# Meeting an Arginine-Rich Surface: A Nanobody on an Fe2OG Dioxygenase Domain

The target is an Fe2OG dioxygenase domain-containing protein from Pseudomonadota, a member of a family that uses iron and 2-oxoglutarate to oxidize its substrates. The binder is a nanobody. The site poses a mixed chemical problem: loops rich in arginine and histidine lie beside a few acidic residues, exposed backbone and small greasy patches. A binder has to answer the positive charge without wasting the chance to bury hydrophobic surface. Everything said here about structure or binding is computed; none of it has been measured in a laboratory.

Target sequence: MADALRRVGDGGATSLALLPADALAPLLAEARALPYRPAKPVVGQGDAAVHQDFDLTTEIPPGGALMALSWALNELIGAALADMRSPPLPGGFEINDYIVQRYRAGCAGMSPHRDHIRYTGLVAIVMLGGAGRFLVCDDRAGANEREIPTRPGDLLLMRAPGFQGRGDRPFHAVRDITADRYIIGLRHDARPERWTA

Starting nanobody sequence: EVQLVESGGGLVQPGGSLRLSCAASGFTLSRRSMAWFRQAPGKEREFVAESLTDDLTFYGASVVGRFTMSRDDSKNTVYLQMNSLRAEDTAVYYCAAERPETPVAQFAYWGQGTLVTVSS

Computed backbone of the complex, before any changes:
Amino acid sequence: MADALRRVGDGGATSLALLPADALAPLLAEARALPYRPAKPVVGQGDAAVHQDFDLTTEIPPGGALMALSWALNELIGAALADMRSPPLPGGFEINDYIVQRYRAGCAGMSPHRDHIRYTGLVAIVMLGGAGRFLVCDDRAGANEREIPTRPGDLLLMRAPGFQGRGDRPFHAVRDITADRYIIGLRHDARPERWTA
Amino acid sequence: EVQLVESGGGLVQPGGSLRLSCAASGFTLSRRSMAWFRQAPGKEREFVAESLTDDLTFYGASVVGRFTMSRDDSKNTVYLQMNSLRAEDTAVYYCAAERPETPVAQFAYWGQGTLVTVSS
């Protein structure tokens, strides 16, 4: 974990093996049973538009395997940060935002984008099943595109605002979905709840 | 009807300081992400700073420690204080505002820009 956090500092995003195959089965079974809805197909306008071709849900069972994974991962990240001499997040990290996405085989995926500034510190994505390419790039046009390899059971980590005290973060995209891709996205939403009305 | 108007650009020597302003009209800042971007001749637009609140303000790697973004919601204005300026900071600086209801970073409104030239 600590080495992966250093690689995020150097390259903006990395992946590592997190879960063995027998740990995946209950997670994927839970993910398949969730109440998905289609994402809004276009967010924004003109050259700044983000195209989305996937299903999503935020309705995750509070006593289920996906929530248990989220808590365990939060403890693992917190322990790694506490063990680092110069932690990229000296105040720690708290997962409080959860999204599960399903990319059906043959869908267009998601065009290059950055997450909203309110998602701070670190973005964690656990690959639960299927196949697709996660790509990072320098801009919305996909400049200097490179793949972050992810297999079922891998964790992807990506820098978010506040990581190493900076606001820079890579553009990223999802393409080439060859089998129904299931992921859980785990973030910290830093918005004060009272002003989100 | 939404407008962003940048001001405060000009010529400054290396090591100098400059303060940019961006006055917003047609909306209130109080629940919007505001940003500064810059574009040097022949280069792509570069992220400089982004602020959702005073406590949620972040900088690009090339400017962190030298530039400070602030907001005055009562004046509907954001600022960029630029210190320790270098020749590579020469660019047109743009103010931008987000659309309020998006989970992705999406700057829908842009100013016309103000030129900053750092030259000896």

Residues are numbered sequentially along each chain as shown. The starting nanobody is the first baseline, and each mutant is compared with the baseline of its moment.

## 1. R99N

The substitution R99N replaces a long, positively charged side chain in CDR3 with a short, neutral, polar one. The mutant ranks better and becomes the baseline. In the old model the binder's R99 only grazes the target's Q45, and N99 makes no lasting contact at all, so the contacts do not explain the gain. One possible reason is that shedding a positive charge eases the approach to a surface crowded with arginines.

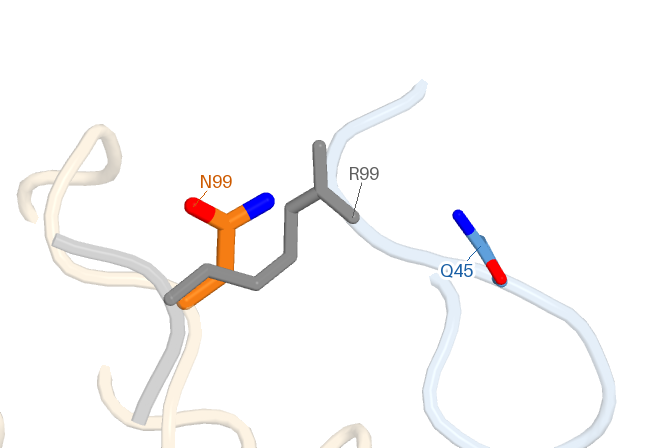
Close-up of R99N on the binder, with target residue Q45; the old side chain is gray, the new one orange and the target blue. In every panel, a dashed line is a polar contact in that particular model; the text follows the consensus of the predictions, so the two can differ.

## 2. Y59D and T102N

This mutant combines Y59D in CDR2 with T102N in CDR3. It ranks far worse, so the baseline stays. Before the change, the backbone of the binder's Y59 hydrogen-bonds with the backbone of the target's G167, and T102 rests against the target's V43. Afterwards the modelling settles on no trustworthy binding arrangement, leaving no new contacts to interpret. Trading a large aromatic side chain for a small charged one may be part of the problem, but the two substitutions are not separated.

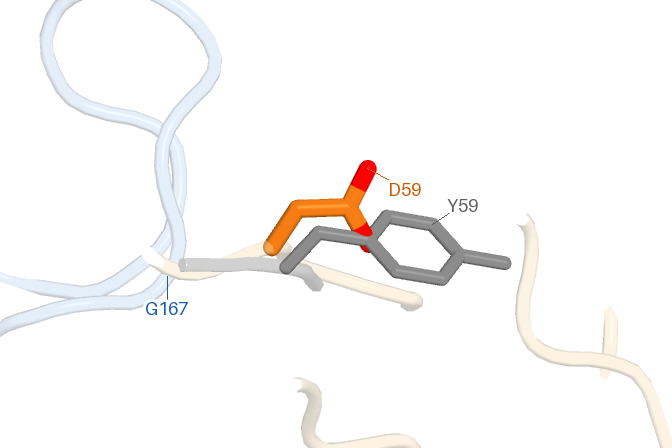
Close-up of Y59D on the binder, with target residue G167.

## 3. F58D and A105D

Here two acids enter together: F58D in CDR2 and A105D in CDR3. The mutant scores above the baseline and replaces it. F58 had been packing against the target's I117, T120, P161, G162 and G167. D58 gives up most of that greasy contact but forms salt bridges with R114 and R169, while still lying against G167 and D168. D105 keeps the backbone hydrogen bond with R114 that A105 already made, and adds salt bridges to the same two arginines. The whole pose shifts as well, and E50 gains a salt bridge with R114. A likely reason for the gain is that negative charge suits this basic patch, though the pair cannot be divided into separate contributions.

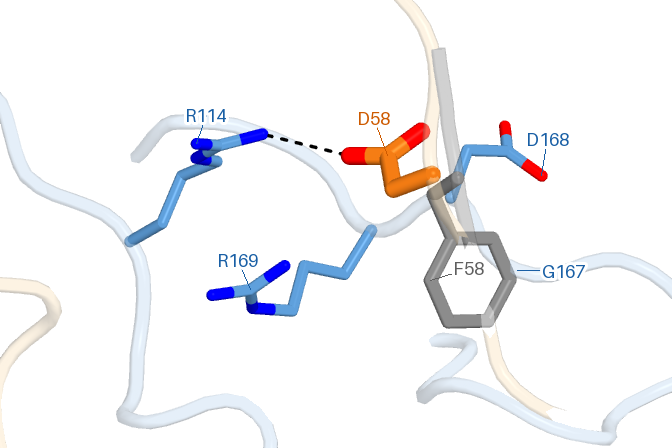
Close-up of F58D, with the old binder laid onto the new pose and target residues R114, G167, D168 and R169.

## 4. A108D

A108D puts an acid near the end of CDR3, and it is the only substitution in this mutant. The result ranks better, and the baseline moves on. A108 has no steady partner on the target. The side chain of D108 hydrogen-bonds to the backbone of G44, and its own backbone hydrogen-bonds to Q45. Around it, V104 moves its packing from V43 to V50, and Q106 loses a hydrogen bond to the backbone of A48. The inference is simple: a polar side chain can use exposed target backbone that alanine's methyl group cannot.

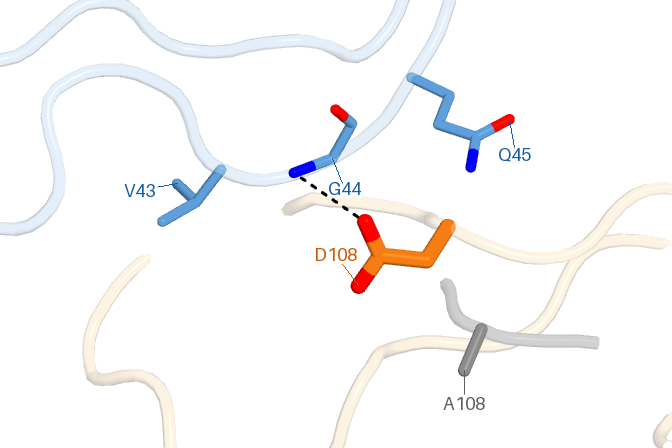
Close-up of A108D on the binder, with target residues V43, G44 and Q45.

## 5. P100L and Q106A

Two CDR3 substitutions come together, P100L and Q106A. The mutant scores above the baseline and takes its place. L100 adds only a glancing contact with the target's R194, where P100 had nothing steady. Q106 packs on V43 and G44 and hydrogen-bonds through its side chain to the backbone of G44; A106 keeps only the packing on V43. V104 regains its own contact with V43. On paper a hydrogen bond is lost, so the contacts do not fully account for the improvement, and neither substitution can claim it.

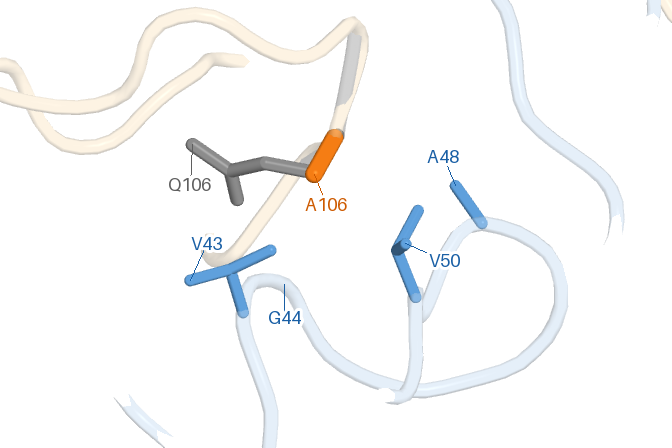
Close-up of Q106A on the binder, with target residues V43, G44, A48 and V50.

## 6. E50Y and T102R

This mutant joins E50Y in CDR2 to T102R in CDR3. It ranks far worse, and the baseline is kept. E50 holds salt bridges with the target's R114 and R169 and packs on I117, while the backbone of T102 hydrogen-bonds to R118. With both positions changed, the predicted complex loses any dependable geometry. Both substitutions push the binder's charge the wrong way for an arginine-rich surface, one removing an acid and the other adding a base, which probably contributes. Which matters more is unknown.

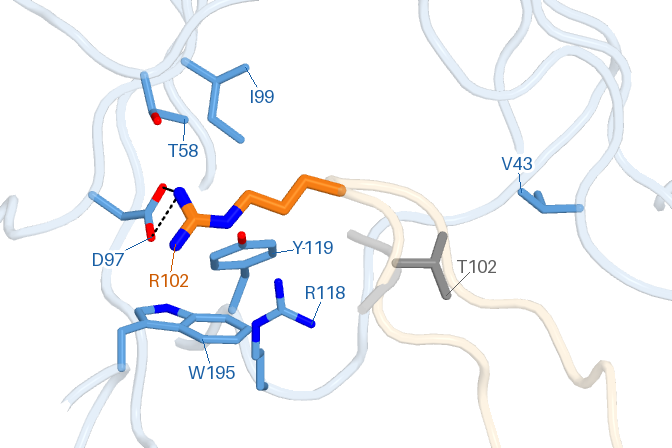
Close-up of T102R on the binder, with target residues V43, T58, D97, I99, R118, Y119 and W195.

## 7. R32L and L52A

R32L in CDR1 is paired with L52A in CDR2. The mutant falls far below the baseline, which remains in place. L52 packs across the target's H116, I117, R118 and R191, whereas A52 merely brushes I117. R32 starts with a marginal contact to R191, and L32 has none that lasts. L100 now packs on R191, but W110 in the framework lets go of A48. The shrunken side chain at position 52 plausibly leaves greasy surface uncovered, although R32L may share the blame.

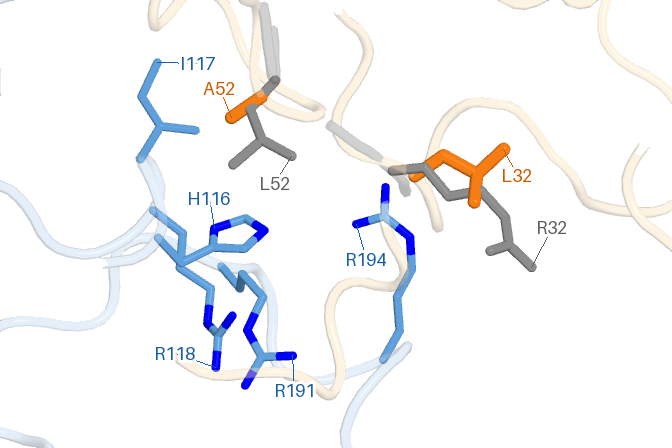
Close-up of L52A and R32L on the binder, with target residues H116, I117, R118, R191 and R194.

## 8. T102E

T102E returns to the middle of CDR3, this time alone. The mutant ranks level with the baseline, which stays. The backbone hydrogen bond from position 102 to the target's R118 survives, and E102 adds packing on V43. Because that hydrogen bond comes from the binder's backbone, it can tolerate a different side chain, which may be why so little changes.

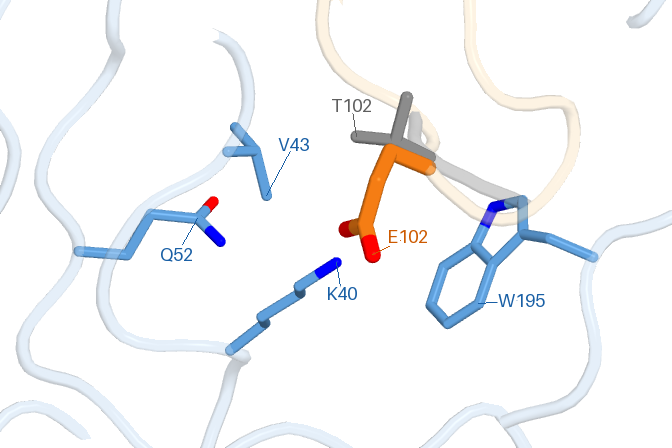
Close-up of T102E on the binder, with target residues K40, V43, Q52 and W195.

## 9. L56I, T57K, T102Q and P103L

Four substitutions arrive at once: L56I and T57K in CDR2, T102Q and P103L in CDR3. The mutant ranks better and becomes the baseline. I56 packs on I117 as well as T120, where L56 reached only T120. K57 keeps the same faint contacts as T57, and Q102 keeps the backbone hydrogen bond to R118. L103 exchanges packing on Y119 for packing on I99 and retains its backbone hydrogen bond with H116. L52, meanwhile, loses contact with H116. Better-matched hydrophobic contacts at 56 and 103 could explain the gain, but no single substitution is isolated.

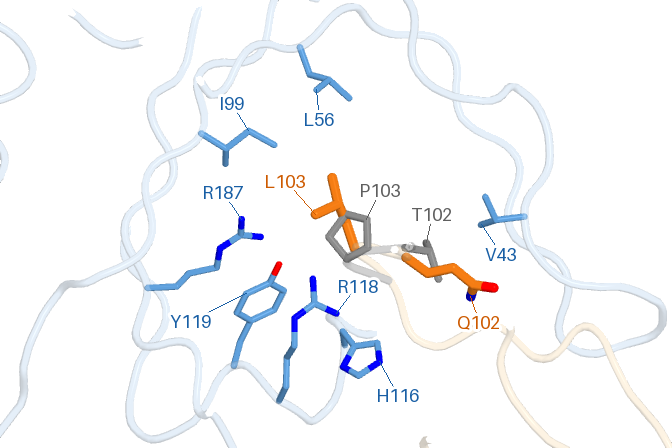
Close-up of P103L and T102Q on the binder, with target residues V43, L56, I99, H116, R118, Y119 and R187.

## 10. S33A, L52F and D105G

This mutant combines S33A in CDR1, L52F in CDR2 and D105G in CDR3. It scores about the same as the baseline, which is retained. A33 touches H116 and I117 as lightly as S33 did. F52 spreads over H116, I117, R118 and R191, while L52 was packing only on R118. G105 keeps the backbone hydrogen bonds to R114 and R140 but loses the salt bridges with R114, R140 and R169. Added aromatic packing may be offsetting the lost charge.

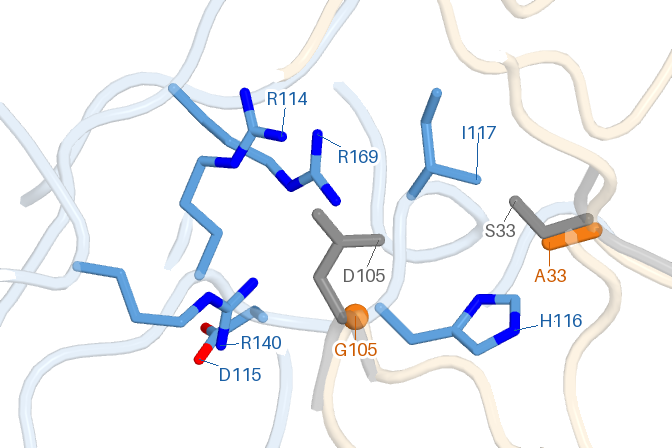
Close-up of D105G and S33A on the binder, with target residues R114, D115, H116, I117, R140 and R169.

## 11. R31N

R31N changes one CDR1 residue at the edge of the interface. The mutant is level with the baseline, so nothing is carried forward. R31 lightly touches the target's P192 and E193; N31 lightly touches R191 and P192. One weak set of contacts replaces another, which fits the flat result.

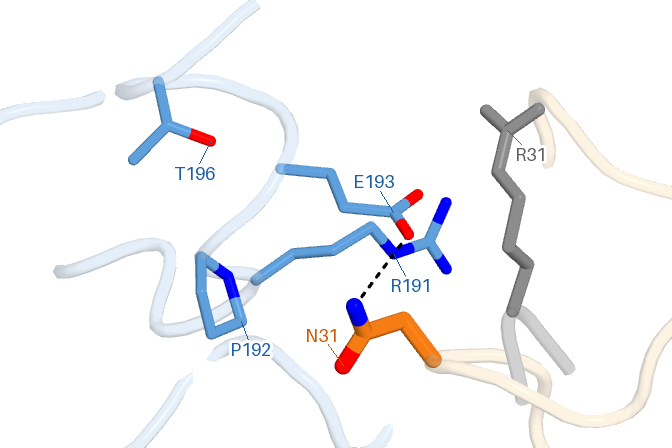
Close-up of R31N on the binder, with target residues R191, P192, E193 and T196.

## 12. D54S

D54S removes a negative charge from CDR2. Again the mutant ranks about the same, and the baseline stands. Neither D54 nor S54 has a steady partner on the target. An acid that meets no arginine has little to lose, which probably explains the indifference.

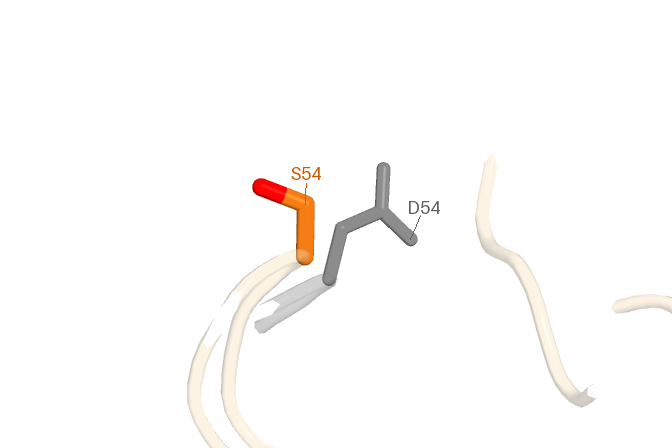
Close-up of D54S on the binder, with no target residue near enough to be drawn.

## 13. S33A, E50D and F107Y

S33A reappears, now with E50D in CDR2 and F107Y in CDR3. This mutant scores above the baseline and replaces it. D50 preserves everything E50 did: salt bridges with R114 and R169, and packing on I117. A33 still makes only slight contact with H116 and I117. Y107 loses the backbone hydrogen bond with Q45 and merely skims G44 and Q45. Elsewhere, R31 packs on R191, E44 packs on D47, and the backbone of R45 hydrogen-bonds to D47, while D105 drops its salt bridge with R169. The gain may come from these surrounding adjustments, but the contacts do not say which substitution prompts them.

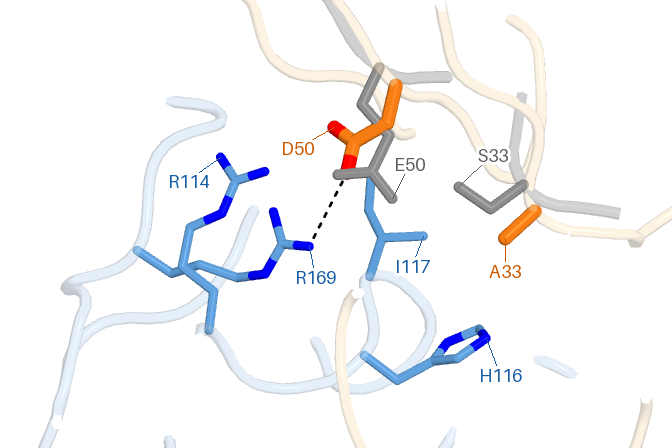
Close-up of E50D and S33A on the binder, with target residues R114, H116, I117 and R169.

## 14. S51P and V104A

S51P in CDR2 is joined by V104A in CDR3. The mutant ranks far worse, leaving the baseline unchanged. A104 still packs on V50 and H113, as V104 did, though it is smaller. P51 loses a faint contact with I117. R31 lets go of R191, and E44 of D47, while D105 regains a salt bridge with R169. These losses look modest beside so large a drop, so the cause stays open.

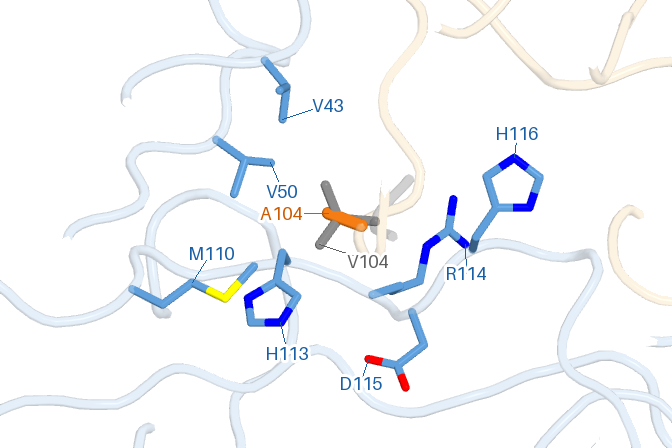
Close-up of V104A on the binder, with target residues V43, V50, M110, H113, R114, D115 and H116.

## 15. R32H, D58E, E101M and D105T

The substitutions here are R32H in CDR1, D58E in CDR2, and E101M and D105T in CDR3. The mutant ranks far below the baseline, which is kept. R32 packs on W195, but H32 finds no steady partner. E58 retains the salt bridges with R114 and R169. M101 loses a salt bridge with R194, and T105 loses those with R114 and R140, gaining a hydrogen bond to R169. R31 also loses its contacts with R191 and E193. The loss of two acids facing arginines is a reasonable suspect, with the shares unresolved.

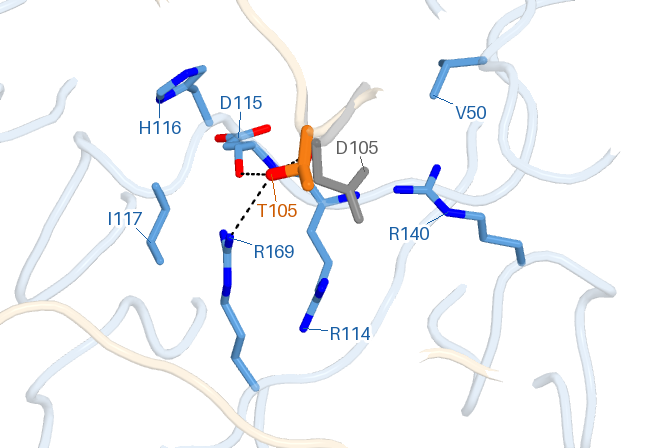
Close-up of D105T on the binder, with target residues V50, R114, D115, H116, I117, R140 and R169.

## The Final Design

The best design overall is the mutant carrying S33A, E50D and F107Y on top of the earlier accepted substitutions. It ranks far better than the starting nanobody, and its predicted interface is confident.

Final nanobody sequence: EVQLVESGGGLVQPGGSLRLSCAASGFTLSRRAMAWFRQAPGKEREFVADSLTDDIKDYGASVVGRFTMSRDDSKNTVYLQMNSLRAEDTAVYYCAAENLEQLVDAYDYWGQGTLVTVSS

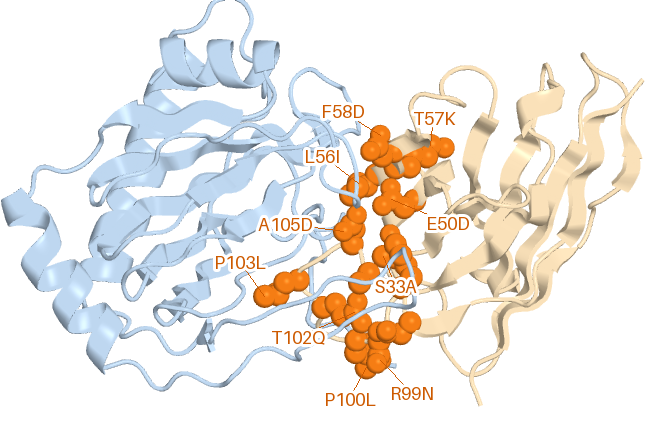
The whole final complex, with the target pale blue, the binder pale orange and the side chains that differ from the start shown as orange spheres.

## What This Target Wants from a Binder

The predictions favor acids where the target presents arginines. Positions 50 and 58 carry this role against R114 and R169. Aspartate or glutamate serves at 50, and aspartate at 58; glutamate at 58 keeps the salt bridges but appears only in a failing combination. Position 105 also favors an acid, less strictly, since glycine is tolerated when L52F comes with it. An acid at 101 can pair with R194. At 108, where the substitution stands alone, aspartate earns its place by reaching the backbone of G44.

Greasy side chains belong at 52, 56 and 103, around I117, R118, T120 and I99. Position 52 appears to need bulk: leucine and phenylalanine are both compatible with good designs, while alanine occurs only in a poor one. Valine at 104 is the safer choice, though its case is tangled with S51P.

Position 102 accepts threonine, glutamate or glutamine, while arginine is best avoided there. Keeping Y59 and R32 is prudent, as every mutant that changes either ranks far worse, always alongside other substitutions. Positions 31 and 54 leave room for change. Above all, the predictions advise against removing acids that face arginines, or adding positive charge beside them, without something to compensate.